Interviewer: The surface our binder covers, on a DUF177 domain-containing protein from Bacteroidota, is a partly hydrophobic helix flanked by loops and strands bearing tyrosines and acidic side chains.

The target is: MNVLSKFEIPFKGLSEGTHRYEYEISDSFFDAIDDSYVERGQLTALVTLEKQHNMMQIQFAIHGTLLLTCDRCLDPFEFPVDIQETLIVKVGEQREEESENVLVIANTEYKLILWHHIYEYISLQVPYRKVHPLDERGESTCNVAQLNLLQKLNEEKQADPRWEALKKLKFDDKQ

The starting 80-residue minibinder is: QEYIVREFASEKELLEFLLASGDDEDFRQQRRGILRGRFKRGKGGRVEARFTQEEFDFFSKAYQERERELRELRRARRQQ

A model of the two together, with the target as the first chain:
């Protein structure tokens, strides 16, 4: 139906053993999510399902890039991600998120819907400080005009403790 | 374990709240635990999350500090 519906595995007809699936994750994936925390990216998800009688182990290998807005200069930058996650799916009486990596599904269910797990794994990779990386000389790759403005404000607010967190960012300010 | 319940306007707002605390691996695992075992969807895209008091105090303090930091950056950019 939409982009998100592709991210599912009908499991009831699968033999026991290993099954592999590959999904492309692009801007359209995030656009299909209402009020998405991540807006742009290009990633590949390799999903390995190990099926047993009443249990499935699902391994996610997700790699690619996100396009984030820099908190310092507002220009976009690419942010690489490389994610390895494991989900244990058990069959039980009713659906339950038993723990951070264990899902119980009802015995009446016939497919795994994976897009939300994938979305959360990706979203949790977004860094606290979204800033352009430093170059090989340790200098910021941000817009220089924005860096000069931030430095001027830092000098004006030198007694403000909140400014200390910005000074700890690992980038070279223009001074 | 005693939990307090907090409501957020959306999952995005919950993620913003949880992610303000930094990039430490331990914080990522705590966030995942809240999102998997202590999170419920409500009406109109609203979400509820359950925290221990210690967790909520930690995330709330980090979020308030991050919000102040962002407000200062926004004000600076507009005055340019």
């Amino acid at each position: 139906m939409n982009v998100l519906s592709k991210f599912e595995i009908p499991f009831k007809g699968l033999s026991e053993g290993t099954h592999r699936y590959e999904y492309e994750i692009s801007d359209s994936f995030f656009d299909a999510i209402d009020d998405s925390y991540v807006e742009r990216g290009q990633l590949t998800a390799l999903v390995t399902l190990e099926k047993q009688h009443n249990m499935m182990q699902i391994q996610f290998a997700i790699h690619g890039t996100l396009l984030l807005t820099c908190d310092r200069c507002l220009d976009p930058f690419e942010f690489p991600v490389d994610i390895q996650e494991t989900l244990i799916v058990k069959v039980g009486e009713q659906r339950e998120e038993e723990s951070e990596n264990v899902l119980v599904i009802a015995n009446t269910e016939y497919k795994l819907i994976l897009w939300h797990h994938i979305y959360e794994y990706i979203s949790l990779q977004v860094p606290y400080r979204k800033v352009h990386p430093l170059d090989e000389r340790g200098e910021s790759t941000c817009n220089v005009a924005q860096l000069n403005l931030l430095q001027k404000l830092n000098e004006e607010k030198q007694a403000d403790p909140r400014w200390e967190a910005l000074k700890k960012l690992k980038f070279d300010d223009k001074q | 374990q005693e939990y307090i319940v907090r409501e957020f306007a959306s999952e995005k707002e919950l993620l913003e709240f949880l992610l303000a605390s930094g990039d430490d691996e331990d914080f990522r695992q705590q966030r995942r635990g809240i999102l998997r075992g202590r999170f419920k969807r409500g009406k109109g895209g609203r979400v509820e999350a359950r925290f221990t008091q210690e967790e909520f105090d930690f995330f709330s303090k980090a979020y308030q500090e991050r919000e102040r930091e962002l407000r200062e950056l926004r004000r600076a950019r507009r005055q340019q």

Designer: The binder's first helix lies against target Tyr37 and Leu124, its second faces several glutamates, and its third reaches target Asp71 and Tyr128. All structures and outcomes here are computed, not measured.

Interviewer: Binder Arg66 forms a salt bridge with target Asp71 and contacts Tyr128, which binder Gly22 grazes; binder Ala76 has no steady partner. Would Gly22Asp, Arg66Gly and Ala76Phe disrupt binding?

Designer: No, predicted binding looks undisturbed, so the parent, our best design so far, stays. The binder shifts, and its Asp22 pairs with target Arg129, perhaps offsetting the arginine's lost contacts.

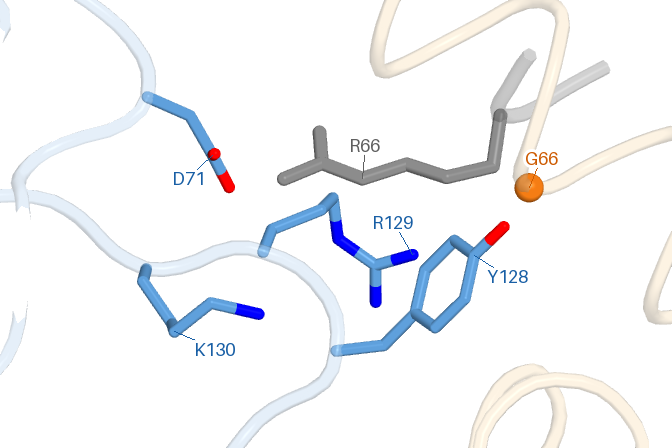
Arg66Gly near target Asp71, Tyr128 and Arg129, with the old side chain gray, the new orange and the target blue. Here and below, any dashes link polar atoms that lie close in one sampled model; the description keeps to bonds found in a majority of the models.

Interviewer: Binder Lys12 pairs with target Asp35 and rests on Tyr37. Does Lys12His weaken or strengthen binding?

Designer: Neither; it's predicted to hold steady, and the parent stays. Histidine touches both partners, and its hydrogen bonds to target Asp35 probably stand in for the salt bridge.

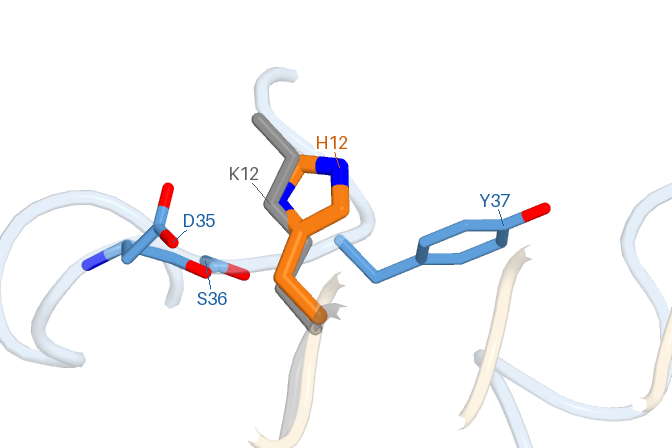
Lys12His beside target Asp35 and Tyr37.

Interviewer: Back to binder Arg66, against target Asp71 and Tyr128: would Arg66Gln alone be a gain or a loss?

Designer: A predicted gain, and this mutant becomes the parent. Gln66 stays on target Tyr128 and hydrogen-bonds to Arg129, while a shift brings binder Glu16 and Ala20 onto that tyrosine. A neutral amide probably suits the target's arginine better than another positive charge does.

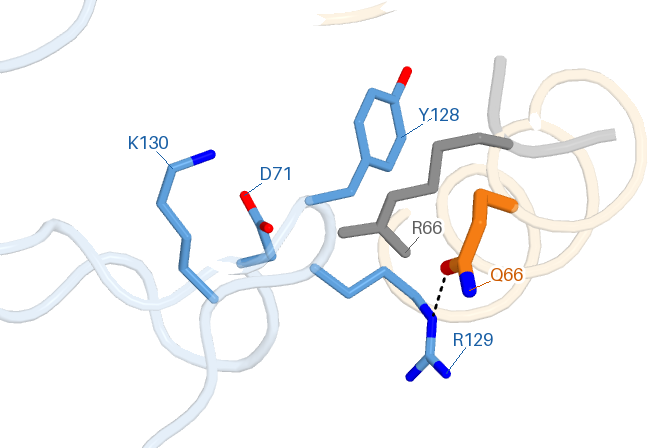
Arg66Gln beside target Asp71, Tyr128 and Arg129.

Interviewer: Binder Arg36 engages target Glu100 and Glu120, while binder Arg77 now skims target Arg72 through Leu74. Say whether Arg36Asn with Arg77Tyr hurts or helps.

Designer: It hurts predicted binding. Tyr77 leans on target Arg72, but Asn36 makes only glancing contacts. Losing a long, positive side chain among glutamates may be the cost, though neither substitution is isolated.

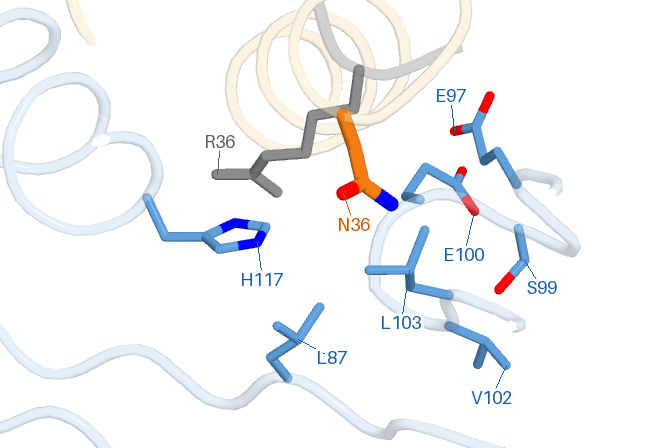
Arg36Asn near target Glu97, Glu100 and His117.

Interviewer: Binder Glu16 touches target Tyr37 and Tyr128, binder Leu19 touches target Tyr37 and Leu124, and binder Arg41 grazes target His116. Are Glu16Met, Leu19Ile and Arg41Glu an upgrade?

Designer: Yes, a predicted upgrade, and all three carry forward. Met16 keeps both tyrosines, Ile19 adds target Tyr128, and Glu41 has no lasting contact. Binder Arg36 switches from target Glu120 to Glu97. More hydrophobic cover for the tyrosines plausibly helps, but the credit belongs to the set.

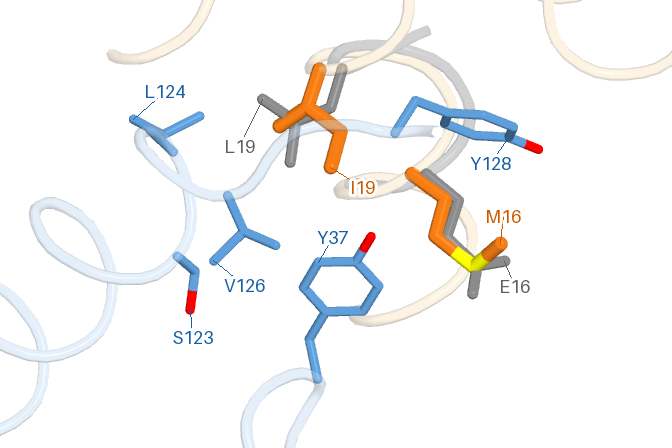
Leu19Ile and Glu16Met beside target Tyr37, Leu124 and Tyr128.

Interviewer: Binder Arg36 and Glu69 pair with target Glu97 and Arg129 respectively, and binder Leu70 rests on target Asp71 and Arg129. Would Arg36Lys, Glu69Asp and Leu70Phe help or hurt?

Designer: Hurt, badly, in the prediction. No reliable pose emerges, so the new contacts are unknown. The charges are preserved, which suggests that reach and shape matter too.

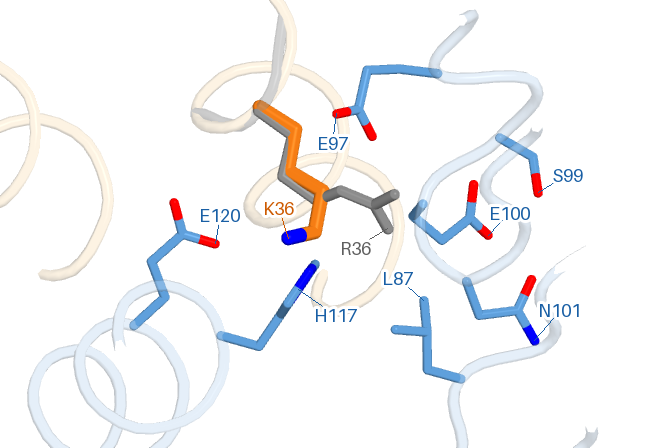
Arg36Lys, overlaid on the parent's pose, near target Glu97, Glu100 and Glu120.

Interviewer: Binder Arg28 grazes target Glu85, binder Arg32 touches target Tyr121, and binder Arg36 holds target Glu97. Would Arg28Phe, Arg32Met and Arg36Glu disrupt binding?

Designer: Yes, predicted binding is severely disrupted, and the binder cannot be placed with confidence. Removing these arginines and adding a carboxylate probably suits this acidic patch poorly.

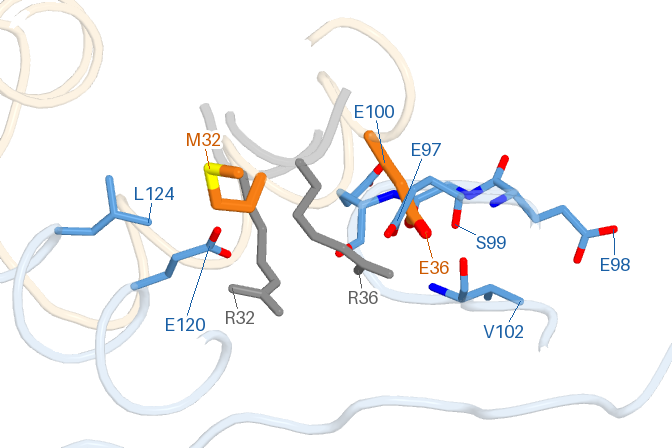
Arg36Glu and Arg32Met, overlaid on the parent's pose, near target Glu97, Glu100 and Glu120.

Interviewer: Binder Glu11 hydrogen-bonds to target His116, close to the like-charged Glu120. Binder Arg32 and Leu70 still meet target Tyr121 and Asp71 respectively. Do Glu11Leu, Arg32Asn and Leu70Asn weaken or strengthen binding?

Designer: They weaken modelled binding. Asn70 hydrogen-bonds to target Arg129, but Leu11 and Asn32 hardly reach the target. The lost contacts seem to outweigh any relief from charge repulsion.

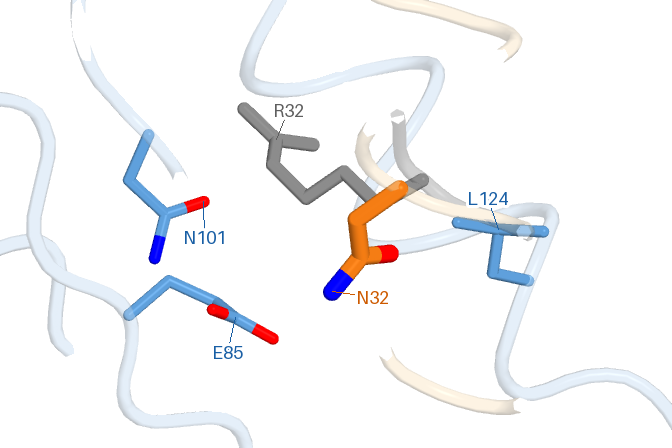
Arg32Asn near target Glu85, Asn101 and Leu124, with the parent overlaid on the mutant's pose.

Interviewer: In the binder's third helix, Leu73 sits against target Asp71. Would Leu73Phe be a gain or a loss?

Designer: A predicted loss, although the ring adds contacts with target Arg72 and Val131. Binder Gln66 loses its hydrogen bond to target Arg129, so the extra bulk may unsettle the helix's fit.

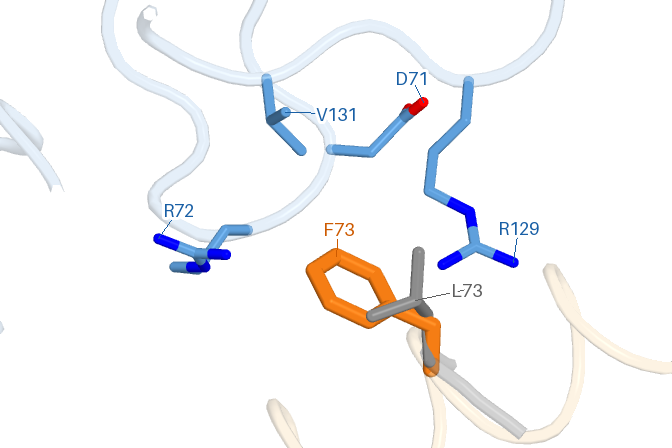
Leu73Phe beside target Asp71, Arg72 and Val131.

Interviewer: One turn along, binder Arg77 hydrogen-bonds to the backbone of target Asp71 and lies on Arg72 and Leu74. Say whether Arg77Asn hurts or helps.

Designer: It hurts computed binding. Asn77 bonds to the backbone of target Arg72 instead and loses Leu74, probably for lack of length. Binder Arg38 also loses its hydrogen bond to target His116.

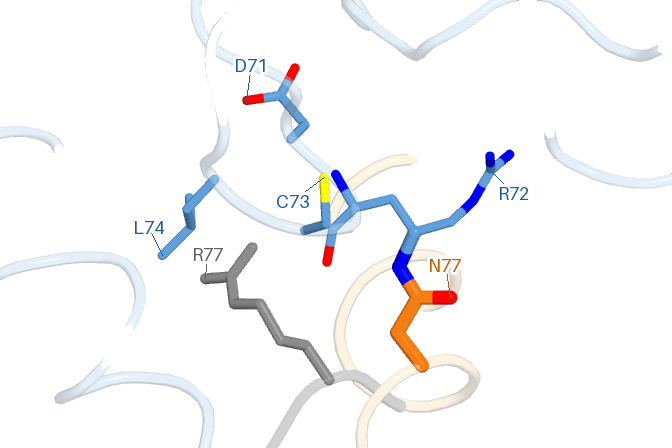
Arg77Asn beside target Asp71, Arg72 and Leu74.

Interviewer: Binder Met16 spans target Tyr37 and Tyr128, binder Gly33 skims target Glu100, and binder Gln66 bonds to target Arg129. Are Met16Glu, Gly33Ala and Gln66Arg an upgrade?

Designer: No, a large predicted downgrade. Binder Glu16 and Glu67 no longer lie against target Tyr128, and binder Arg66 lacks the bond to target Arg129. Ala33 changes little in contacts, so the two reversions are the likelier cause.

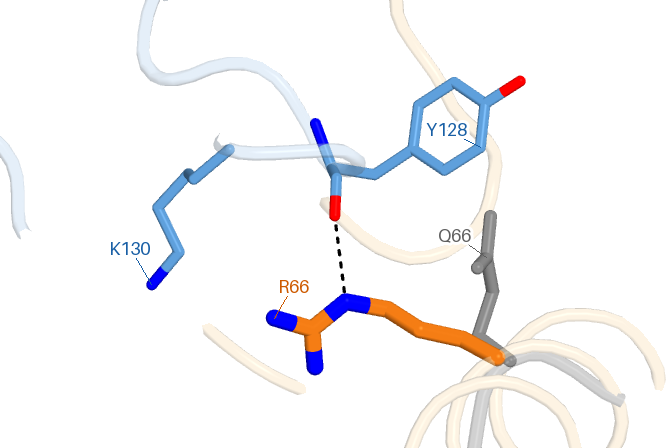
Gln66Arg near target Tyr128 and Lys130, with the parent overlaid on the mutant's pose.

Interviewer: Binder Arg32, Arg36 and Arg77 contact target Tyr121, Glu97 and Asp71 respectively. Would Arg32Asn, Arg36Thr and Arg77Met help or hurt?

Designer: They're predicted to hurt greatly, leaving no trustworthy pose. Losing positive charge and long hydrogen-bond donors opposite an acidic surface is a plausible reason.

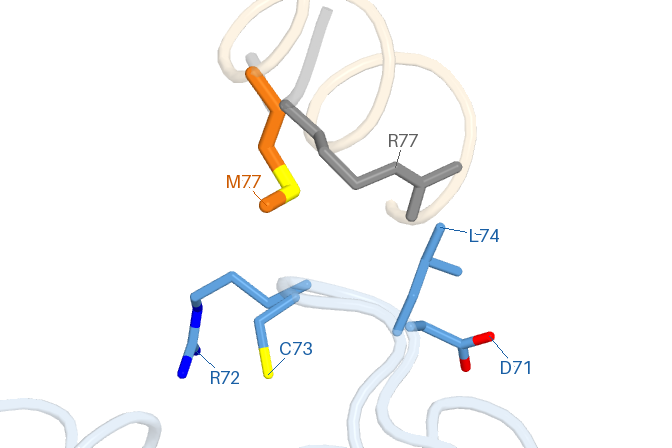
Arg77Met, overlaid on the parent's pose, near target Asp71, Arg72 and Leu74.

Interviewer: Binder Tyr63 and Gln66 both press against target Tyr128. Would Tyr63Trp with Gln66Trp disrupt binding?

Designer: Yes, predicted binding falls sharply. The binder's placement is uncertain, but two bulky indoles might crowd that tyrosine, and the amide that bonds to target Arg129 is gone.

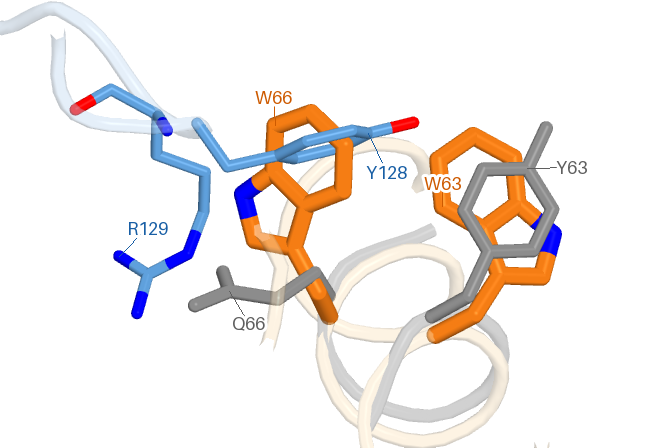
Gln66Trp and Tyr63Trp, overlaid on the parent's pose, near target Tyr128 and Arg129.

Interviewer: Binder Leu15 nestles against target Tyr37, Ser123 and Leu124, and binder Glu67 hydrogen-bonds to target Tyr128. Do Leu15Phe and Glu67Gly weaken or strengthen binding?

Designer: They greatly weaken predicted binding. Phe15 trades target Tyr37 for Tyr119 and Glu120, while Gly67 scarcely reaches target Tyr128. Glycine gives up the hydrogen bond and may also loosen the third helix.

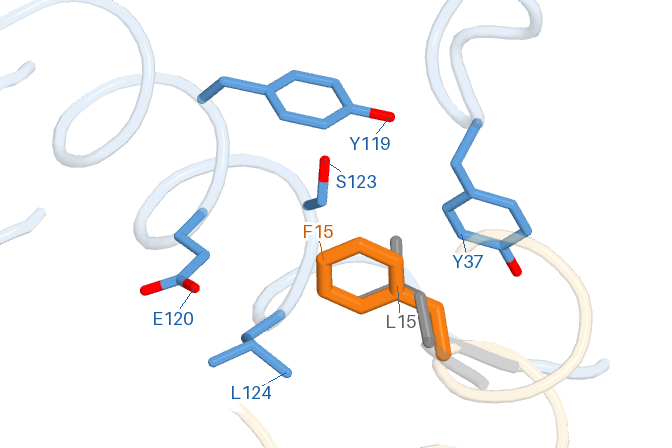
Leu15Phe among target Tyr37, Tyr119, Glu120 and Leu124.

Interviewer: Binder Leu70 lies on target Asp71 and Arg129. Would the same Leu15Phe, paired with Leu70Ile, be a gain or a loss?

Designer: Neither one, by prediction, so the parent stays. Here Phe15 touches target Tyr37 and Tyr119, and Ile70 touches target Asp71 and Tyr128. Phenylalanine seems tolerable, which casts suspicion on Glu67Gly in the previous mutant without isolating it.

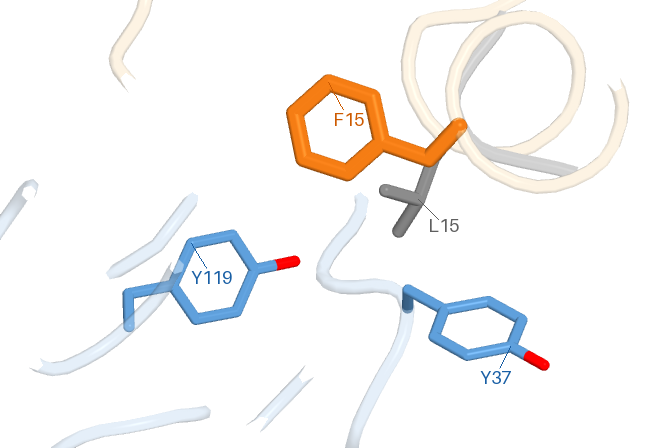
Leu15Phe near target Tyr37 and Tyr119, with the parent overlaid on the mutant's pose.

Interviewer: Binder Leu73 still rests on target Asp71. Say whether Leu73Val hurts or helps.

Designer: It hurts modelled binding. Valine touches target Arg72 instead. Since the larger phenylalanine also loses ground, leucine's size and shape probably fit this spot better than either.

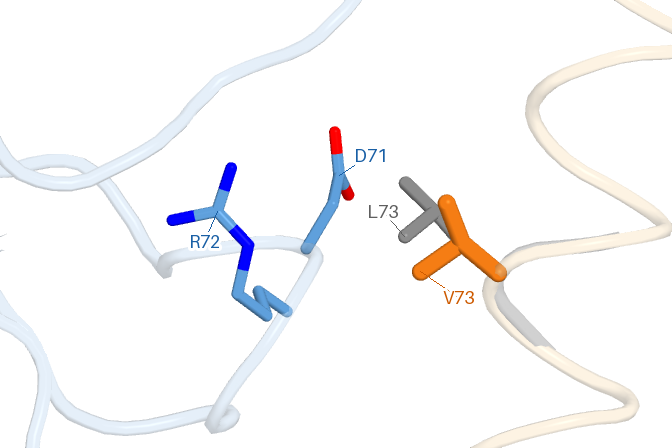
Leu73Val near target Asp71 and Arg72, with the parent overlaid on the mutant's pose.

Interviewer: Binder Arg31, Arg32 and Leu70 lie against target Leu124, Tyr121 and Asp71 respectively. Are Arg31Trp, Arg32His and Leu70Glu an upgrade?

Designer: No, a steep predicted downgrade, with no dependable pose to inspect. Glu70 might repel target Asp71, and the binder's second helix again loses positive charge.

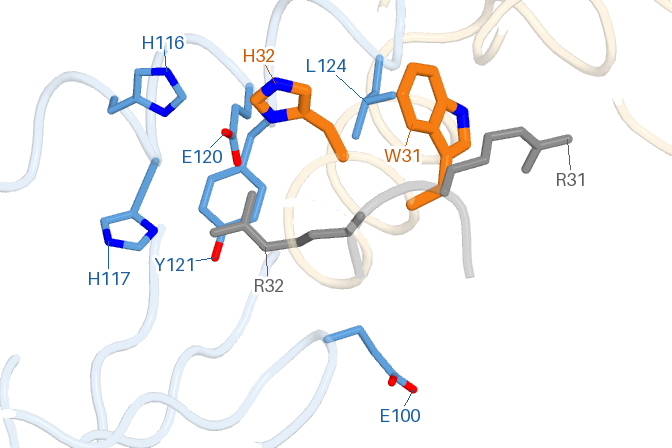
Arg32His and Arg31Trp, overlaid on the parent's pose, near target Glu100, Tyr121 and Leu124.

Interviewer: Asp23, in a binder loop, grazes target Gln125, and Gly37, in the binder's second helix, has no steady partner. Would Asp23Asn with Gly37Leu help or hurt?

Designer: Help, in the prediction, and both carry forward. Leu37 settles against target Glu97, while Asn23 stays peripheral. Binder Arg32 regains target Leu124, and binder Arg36 swaps its backbone bond at target Glu100 for hydrogen bonds to His116 and His117. Added packing, a steadier helix or less negative charge could each contribute.

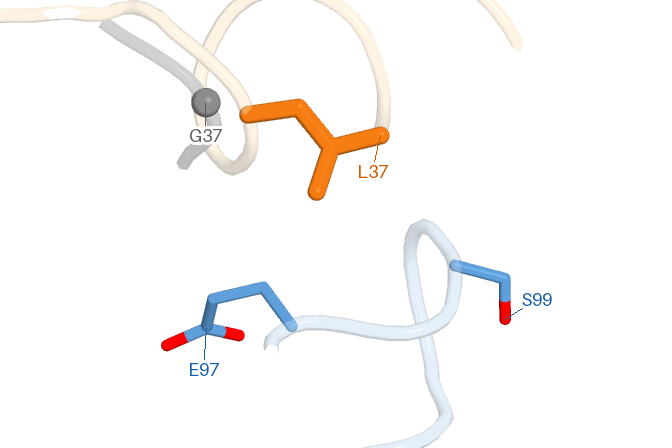
Gly37Leu beside target Glu97 and Ser99.

Interviewer: Which design is best overall?

Designer: That mutant, which has a confidently modelled interface and is predicted to bind far better than the start. It carries Glu16Met, Leu19Ile, Asp23Asn, Gly37Leu, Arg41Glu and Arg66Gln.

Its sequence is: QEYIVREFASEKELLMFLIASGNDEDFRQQRRGILRLRFKEGKGGRVEARFTQEEFDFFSKAYQEQERELRELRRARRQQ

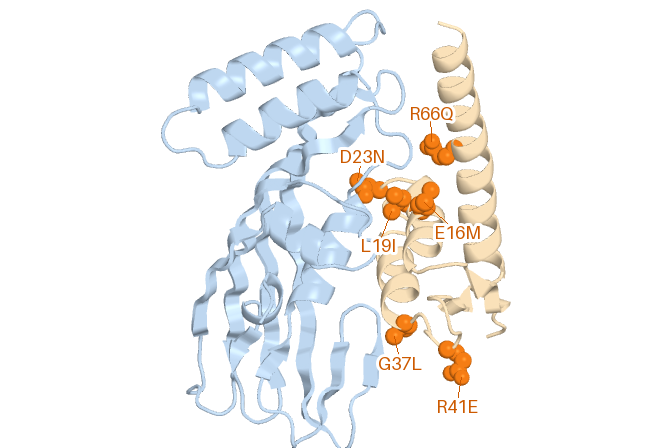
The final complex, with the target pale blue, the binder pale orange and side chains that differ from the start as orange spheres.

Interviewer: What does this target want from a binder?

Designer: The predictions favor hydrophobic side chains at binder positions 15, 16 and 19, covering target Tyr37, Leu124 and Tyr128. They also favor arginines at binder positions 32 and 36, facing target Glu85, Glu97, Glu100 and Glu120, with binder Leu37 alongside. Both lessons rest on combined substitutions.

Single substitutions support binder Gln66 beside target Tyr128 and Arg129, and binder Leu73 and Arg77 against target Asp71. Less directly, the predictions favor keeping binder Tyr63, Glu67 and an aliphatic side chain at 70. They argue against stripping arginines from the second helix, crowding target Tyr128 with tryptophans, resizing binder Leu73 or shortening binder Arg77.